# Reading an antibody interface on a bacterial dUTPase

Let us begin with a lysine. It sits in a loop of our target, just after an aspartate and a phenylalanine, so that opposite charges flank an aromatic ring. The target is the dUTP diphosphatase of Stecheria intestinalis.

Here is its sequence: MDGPERFRSHSRRTTRRSLMTKQKGMVNIMKKQNKPACIFKKANRGAKVYLPRRATPESAGYDFFLSRNLTIKAGETATLSTGIIADLAPGYVLMLFPRSSLGIKGLEITNTVGIIDADFKLPIAAFLRNNGNNDIVLKHNDRFMQGIIVPYGIAGNDKPISEKRTGGIGSTGR

And here is our starting binder, an antibody Fv: VH: EVKLEESGGGLVQPGGSMKLSCAASGFTFSDYLMDWVRQSPEKGLEWVAEILMKSRRYAIHYAESVKGRFTVSRDDSKSSVYLQMNSLRAEDTGIYYCSGMYLSYWGQGTLVTVSA VL: QVVLTQSPGIMSASPGEKVTITCSASSSVLEVYWFQQKPGTSPKLWIYSTSELASGVPARFRGSGSGTSYSLTISRMEAEDAATYYCQQRSNNSVTFGGGTKLEIK

Structure prediction before any mutation:
Amino acid sequence: MDGPERFRSHSRRTTRRSLMTKQKGMVNIMKKQNKPACIFKKANRGAKVYLPRRATPESAGYDFFLSRNLTIKAGETATLSTGIIADLAPGYVLMLFPRSSLGIKGLEITNTVGIIDADFKLPIAAFLRNNGNNDIVLKHNDRFMQGIIVPYGIAGNDKPISEKRTGGIGSTGR
Amino acid sequence: EVKLEESGGGLVQPGGSMKLSCAASGFTFSDYLMDWVRQSPEKGLEWVAEILMKSRRYAIHYAESVKGRFTVSRDDSKSSVYLQMNSLRAEDTGIYYCSGMYLSYWGQGTLVTVSA
Amino acid sequence: QVVLTQSPGIMSASPGEKVTITCSASSSVLEVYWFQQKPGTSPKLWIYSTSELASGVPARFRGSGSGTSYSLTISRMEAEDAATYYCQQRSNNSVTFGGGTKLEIK
Repeated sequence: MDGPERFRSHSRRTTRRSLMTKQKGMVNIMKKQNKPACIFKKANRGAKVYLPRRATPESAGYDFFLSRNLTIKAGETATLSTGIIADLAPGYVLMLFPRSSLGIKGLEITNTVGIIDADFKLPIAAFLRNNGNNDIVLKHNDRFMQGIIVPYGIAGNDKPISEKRTGGIGSTGR
Repeated sequence: EVKLEESGGGLVQPGGSMKLSCAASGFTFSDYLMDWVRQSPEKGLEWVAEILMKSRRYAIHYAESVKGRFTVSRDDSKSSVYLQMNSLRAEDTGIYYCSGMYLSYWGQGTLVTVSA
Repeated sequence: QVVLTQSPGIMSASPGEKVTITCSASSSVLEVYWFQQKPGTSPKLWIYSTSELASGVPARFRGSGSGTSYSLTISRMEAEDAATYYCQQRSNNSVTFGGGTKLEIK
């Protein structure tokens, strides 16, 4: 009677080691850079605005606080400077979202998700639209937006249109 | 207390050169971009140049009027920013300020006079 | 590049009078800063982020505006408010100032 041969799945082990090597490579790159993925700074030292912060140690989102009182009439838009600069490490993006409590009232970010690139040096702007039926009244220091710091990839056949940023908001085209 | 102090101004002939210095204290200098701004009766306040921090590879931008003639630099270990001005013209005459933290703080200025 | 046009270039106001100084941008900007300058001194940050008063600025000052239209308002003019006021904006690669408004006391 033939006994069953022991089978070893070499392809499974190779795949797991390859994934672990890729993860180690990512960690080593971050350690060699020896700096955080992002540092939040005030645009003006005397500005009466809180730096973005997470609600808990397990939160992914950083709450942004209003830099001034703001009323947005139903159907209207507003642009607000947050007074915050995000000093992002290379390879990281800051993605901006409205808070759900204000989204229920119809408050939106007009570009859906704000994208803050590592070469952006200006105070972060919020582009807000009130799609609700009532005026939205916001106060200085209300939490109105949240941001997530995310590592991102570059396409293998990447060809940037420009070597440097040439202007402000929406300036990379046209 | 934030302090910015410009030096190196004076009288210079057209076509001449001059180097301005600015010493900063009272804030984390390496965290912020620095600006040079000049002022004259004819043009008022006119931005000259900015130099970004190390995290932005010290990127530099110039006003078109000074491009190719002026060079800005910084030394974070000395908390200092510099403006090398070459091929000076009469229209470069003015008070030169250094400024930090997105134009929140200004030095006293140093006078540059370009006159034959 | 963005051109900031201030109006008026020069004005006078009596004590207690409301003063409005305007700043128009040639294209939409995020925000403007306002600077106060008195003769023989450097500019001082007066209003930042369009509407926020810098430290020590009296509550009679107000900044407002959006897009291409901005203003600095003094609710009741006082003698110490006589100065030149400049608006300013920063784009990613350039900074521009308005031509200034010289405010005099009558």

Every structure and outcome you will hear about is a prediction, resting on a modelled interface rather than a measurement. Numbering runs sequentially along each chain, making our lysine Lys121. Binder residues are marked HC for heavy chain or LC for light chain, and unmarked residues belong to the target. We compare each design with the best so far, the parent sequence. At the outset, the binder has no reliable placement on the target.

## 1. LC Tyr48 and LC Ser51

With LC Tyr48 to Arg and LC Ser51 to Asp, the binder's predicted hold on the target loosens. These substitutions add charges to the framework and CDR-L2, respectively. Neither version docks convincingly, so the comparison is uncertain and no contacts explain it. We keep the starting sequence.

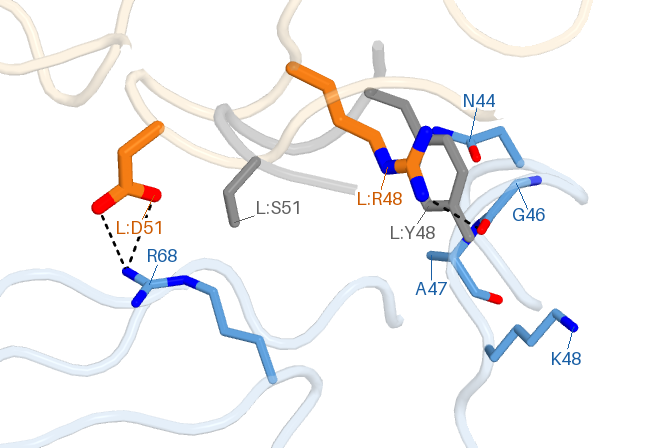
LC Tyr48 to Arg and LC Ser51 to Asp near Asn44, Ala47 and Lys48, with old side chains gray, new ones orange and target residues blue. Throughout, dashed lines are the polar contacts of just the one model drawn; the text follows the consensus of the predictions, so the two can differ.

## 2. HC Arg56 and HC Met101

Under HC Arg56 to Phe and HC Met101 to Gly, the modelled interface becomes stronger. A credible pose now appears. In CDR-H2, HC Phe56 lies against Asp119, Phe120 and Lys121, where an arginine might have been repelled by the lysine. In CDR-H3, HC Gly101 only grazes Ala43. We cannot divide the credit, and both substitutions enter the parent sequence.

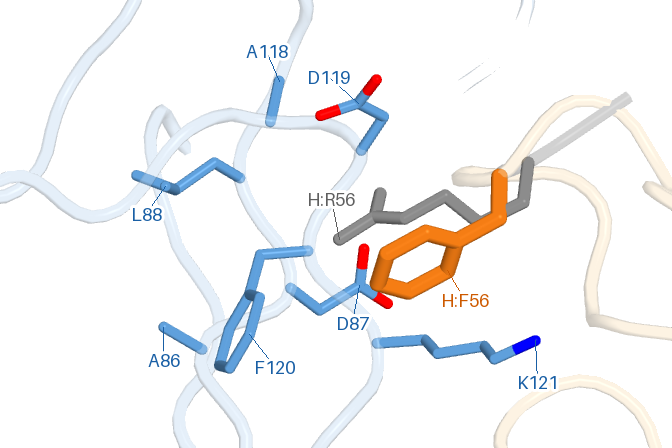
HC Arg56 to Phe beside Asp119, Phe120 and Lys121.

## 3. HC Phe56

The HC Phe56 to Ala form is predicted to grip the target far less tightly. Alanine cuts the ring back to a methyl group, and the binder no longer settles into a dependable pose. I infer that the ring's contact with Asp119, Phe120 and Lys121 helps anchor this parent sequence. Phenylalanine stays.

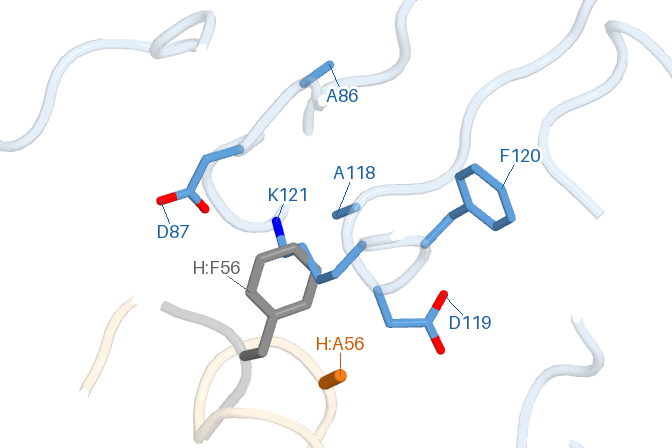
HC Phe56 to Ala near Asp119, Phe120 and Lys121.

## 4. HC Met53

Once HC Met53 to Tyr is introduced, we expect the binder to bind more tightly. This CDR-H2 methionine merely brushes Lys41, whereas tyrosine rests against Asp87 and hydrogen-bonds to it. Nearby, HC Ser55 trades its hydrogen bond to Asp87 for packing, and HC Asp31 loses its packing and salt bridge with Lys41. A ring bearing a hydrogen-bond donor apparently outweighs those losses, and we carry it forward.

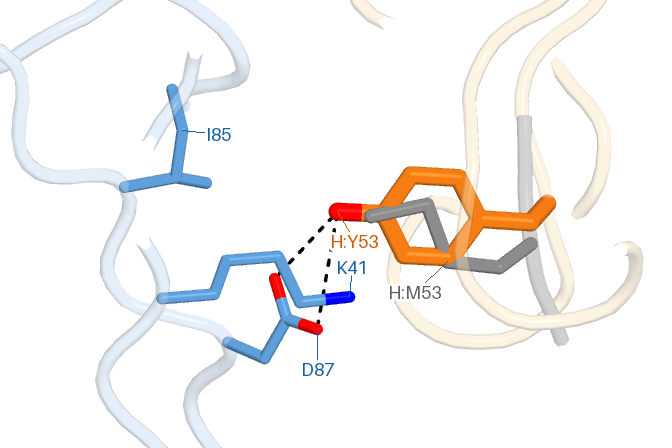
HC Met53 to Tyr near Lys41, Ile85 and Asp87.

## 5. HC Phe56 and LC Tyr48

With HC Phe56 to Met and LC Tyr48 to Pro, the computed hold loosens. Methionine keeps Asp119 and Lys121 but misses Phe120. Proline makes a backbone hydrogen bond to Asn44, giving up the tyrosine's packing on Asn44 and Ala47 and its bond to the Lys48 backbone. HC Tyr53 also loses its bond to Asp87. Either substitution could be responsible, and we take neither.

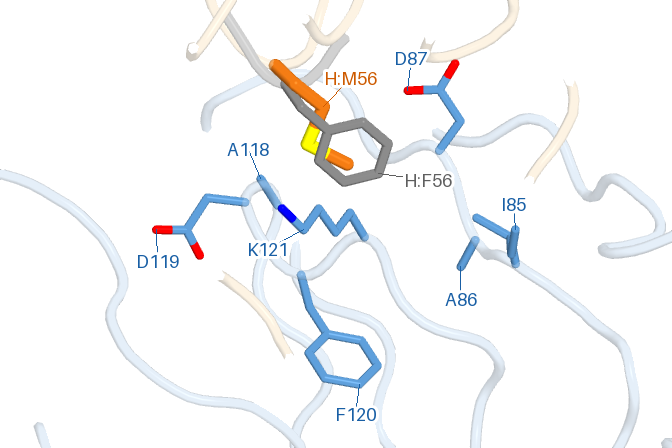
HC Phe56 to Met beside Asp119, Phe120 and Lys121.

## 6. LC Asn92

Under LC Asn92 to Gln, the predicted interface is neither appreciably stronger nor weaker. In CDR-L3, the longer amide exchanges a hydrogen bond to the Gly167 backbone for one to the Asp119 backbone. Its own backbone still bonds to Lys121, and it still touches Arg165. This looks like an even trade, so asparagine remains.

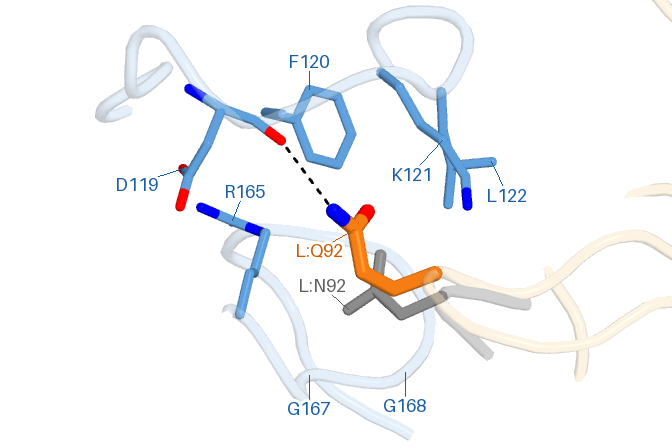
LC Asn92 to Gln among Asp119, Lys121, Arg165 and Gly167.

## 7. HC Ser55

The HC Ser55 to Phe form grips less tightly in the prediction. Serine touches only Asp87, while the ring also reaches Ile39, Leu88 and Ala89. Yet over on the other chain, LC Tyr48 loses its bond to the Lys48 backbone. Perhaps the bulk shifts the binder, although the contacts leave the cause unclear. We keep serine.

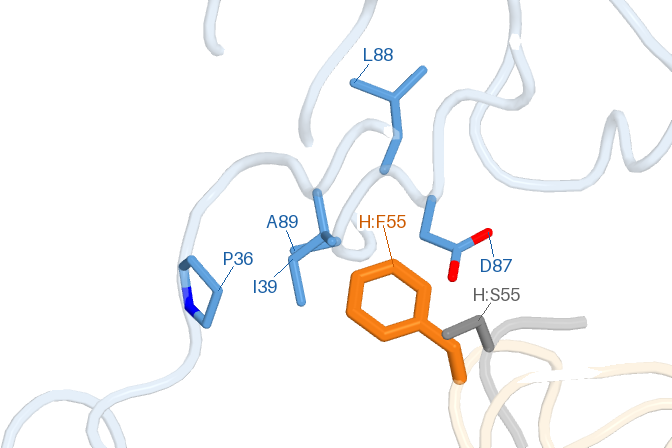
HC Ser55 to Phe near Ile39, Asp87, Leu88 and Ala89.

## 8. HC Leu52 and HC Tyr53

Once HC Leu52 to Arg and HC Tyr53 to His are made, the binder is expected to bind far more loosely. No trustworthy pose survives. Leucine packs against Lys121, so arginine may put like charges together, while the shorter histidine may fail to reproduce tyrosine's bond to Asp87. We cannot separate these possibilities, and the parent sequence stands.

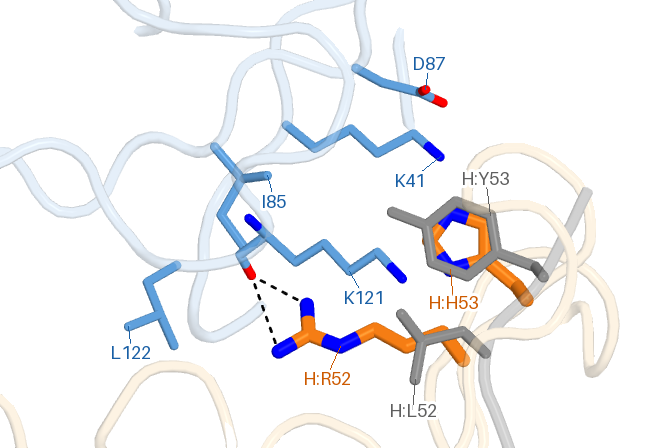
HC Leu52 to Arg and HC Tyr53 to His near Asp87 and Lys121.

## 9. LC Asn92

With LC Asn92 to Val, the modelled hold is essentially unchanged. Valine gives up the bond to Gly167 and lies against Arg165 and Thr166. As with glutamine, the backbone hydrogen bond to Lys121 persists, which may explain why the side chain matters so little. We stay with asparagine.

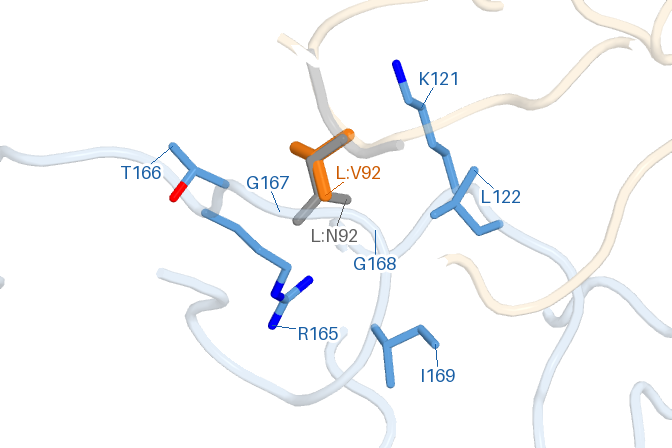
LC Asn92 to Val near Lys121, Arg165 and Thr166.

## 10. HC Leu52

Under HC Leu52 to Phe, the computed interface becomes much weaker. Both side chains pack against Lys121, but look at the lysine's other partners. Its salt bridge with HC Glu50 disappears, as do its hydrogen bonds with HC His61 and the LC Asn92 backbone. The larger ring probably crowds this network, and restoring the HC Asp31 salt bridge to Lys41 does not compensate. Leucine stays.

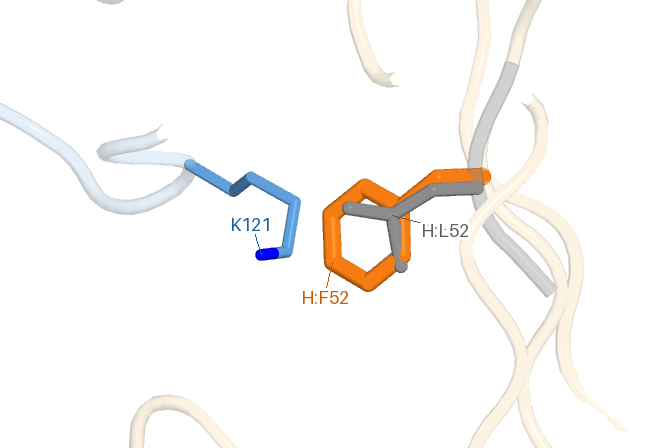
HC Leu52 to Phe beside Lys121.

## 11. LC Tyr48

The LC Tyr48 to Met form is predicted to grip more tightly. Methionine retains the packing on Asn44 and Ala47 but cannot make tyrosine's bond to the Lys48 backbone. LC Glu52 takes over that bond and also packs against Ala47, while HC Tyr105 switches from packing on Arg45 to hydrogen-bonding with it. The slimmer, flexible side chain may let its neighbours settle closer. It joins the parent sequence.

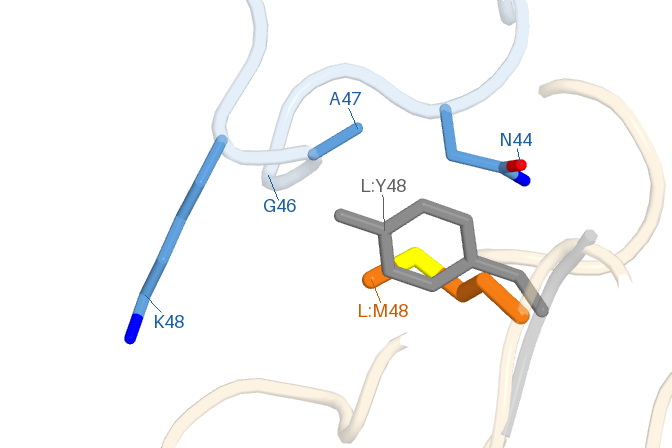
LC Tyr48 to Met near Asn44, Ala47 and Lys48.

## 12. HC Tyr32 and LC Leu30

Once HC Tyr32 to Asp and LC Leu30 to Ile are in place, the binder is expected to bind more tightly. In CDR-H1, tyrosine only skims Lys42 and Arg45, and aspartate finds no lasting partner. In CDR-L1, isoleucine keeps leucine's contacts with Ser81 and Ala125 and adds Thr79, Phe127 and Ile169. HC Phe56 also gains Ala118. The isoleucine's fit on this partly hydrophobic patch is a tempting explanation, but neither substitution is tested alone. Both go forward.

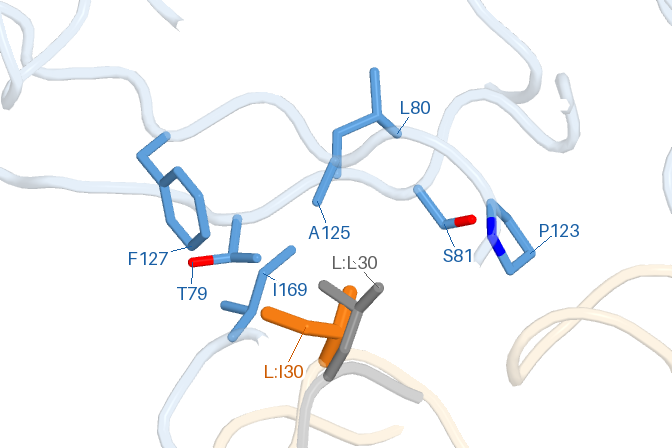
LC Leu30 to Ile among Thr79, Ser81, Ala125, Phe127 and Ile169.

## 13. HC Phe56

With HC Phe56 to Gly, the predicted hold loosens. The ring covers Ile85 and the stretch from Ala118 to Lys121, whereas glycine hardly reaches Asp87 and Lys121. The lysine also loses its links to HC Glu50 and LC Asn92. New polar contacts, including a salt bridge from HC Asp32 to Arg45, fall short. A pose survives here, unlike with alanine, perhaps because this parent sequence has more support elsewhere. We retain phenylalanine.

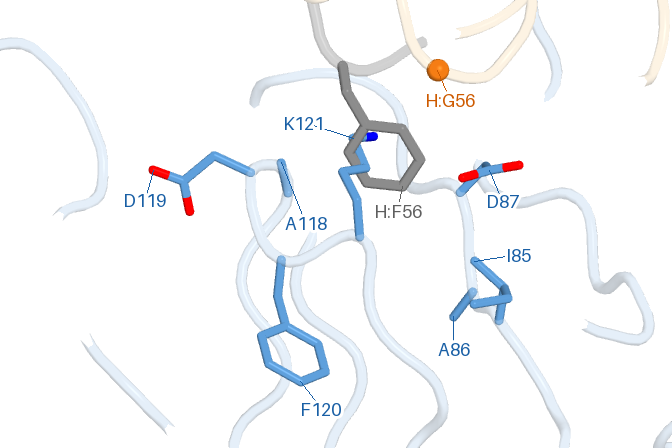
HC Phe56 to Gly near Ile85, Ala118, Phe120 and Lys121.

## 14. LC Ser91

Under LC Ser91 to Glu, the modelled interface stays about as strong. Both residues make only glancing contact with Lys121 and Leu122, and the new acid forms no salt bridge. LC Arg90 comes close to the like-charged Lys121, with no evident net cost. Serine remains.

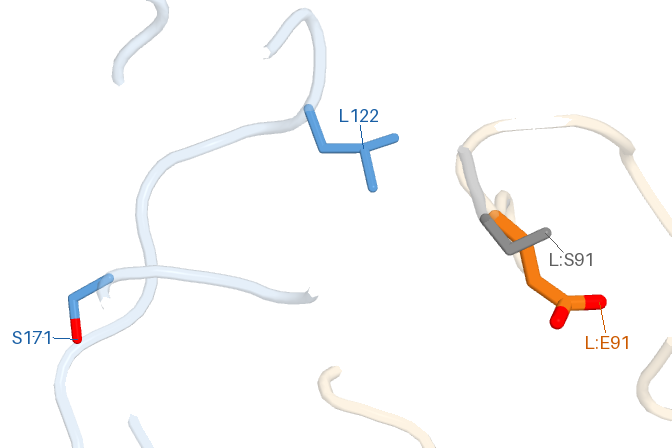
LC Ser91 to Glu near Leu122 and Ser171.

## 15. LC Ile30 and LC Ser91

The form with LC Ile30 to Phe and LC Ser91 to Glu is computed to grip less tightly. The glutamate has no steady contact and is neutral in effect on its own, so suspicion falls on phenylalanine. The ring touches the same residues as isoleucine, but LC Glu31 loses its bond to Ser81, LC Tyr33 its packing on Asn44, and HC Phe56 its contact with Ala118. I suspect crowding, which new bonds from LC Asn93 fail to offset. We adopt neither substitution.

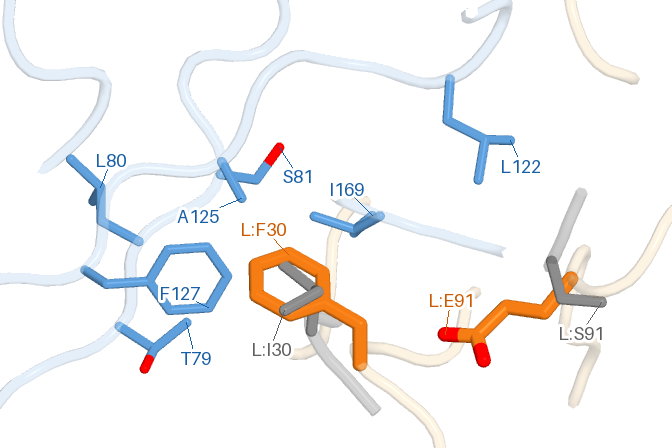
LC Ile30 to Phe and LC Ser91 to Glu near Ser81, Leu122, Ala125 and Phe127.

## 16. LC Asn93

Once LC Asn93 to Leu is made, the binder is predicted to bind about as before. This CDR-L3 asparagine scarcely meets Lys121, and leucine rests against Thr166 instead. That polar neighbour presumably offers little hydrophobic reward, and the parent sequence is unchanged.

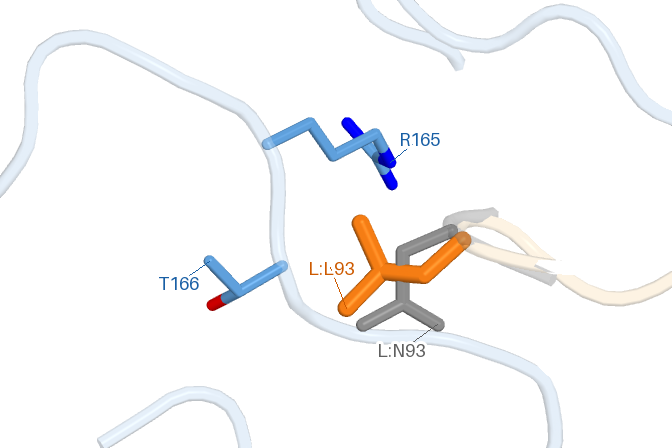
LC Asn93 to Leu near Arg165 and Thr166.

## What the target asks of a binder

Our best sequence is design 12, carrying HC Tyr32 to Asp, HC Met53 to Tyr, HC Arg56 to Phe, HC Met101 to Gly, LC Leu30 to Ile and LC Tyr48 to Met. It is predicted to bind far better than the start, with a confidently modelled interface.

Here it is: VH: EVKLEESGGGLVQPGGSMKLSCAASGFTFSDDLMDWVRQSPEKGLEWVAEILYKSFRYAIHYAESVKGRFTVSRDDSKSSVYLQMNSLRAEDTGIYYCSGGYLSYWGQGTLVTVSA VL: QVVLTQSPGIMSASPGEKVTITCSASSSVIEVYWFQQKPGTSPKLWIMSTSELASGVPARFRGSGSGTSYSLTISRMEAEDAATYYCQQRSNNSVTFGGGTKLEIK

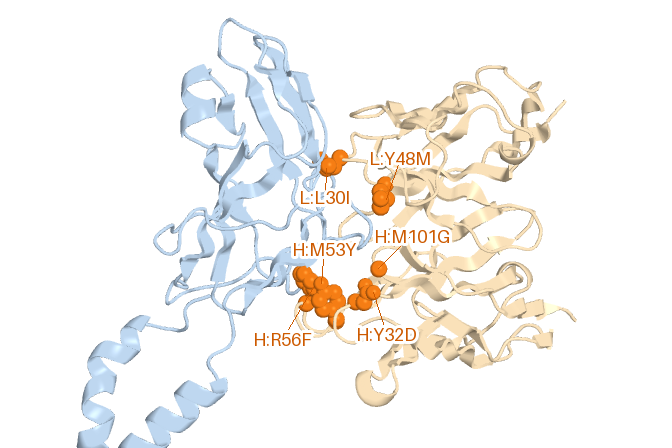
The whole final complex, with the target pale blue, the binder pale orange and side chains that differ from the start as orange spheres.

So we return to our lysine. The predictions favor surrounding Lys121 with an acid at HC 50, a leucine at HC 52 and a backbone hydrogen bond from LC 92. Beside it, they favor phenylalanine at HC 56, spanning Ile85 and the Ala118 to Lys121 loop, and tyrosine at HC 53, hydrogen-bonding to Asp87 and Lys41.

On the light chain, they favor methionine at LC 48 against Asn44 and Ala47, and probably a branched aliphatic side chain at LC 30 against Ala125, Phe127 and Ile169. LC 91 to 93 tolerate the substitutions tried, without predicted gain.

They argue against removing the ring at HC 56 and against adding one at HC 52, HC 55 or, probably, LC 30. Above all, they disfavor extra bulk that costs Lys121 its polar partners.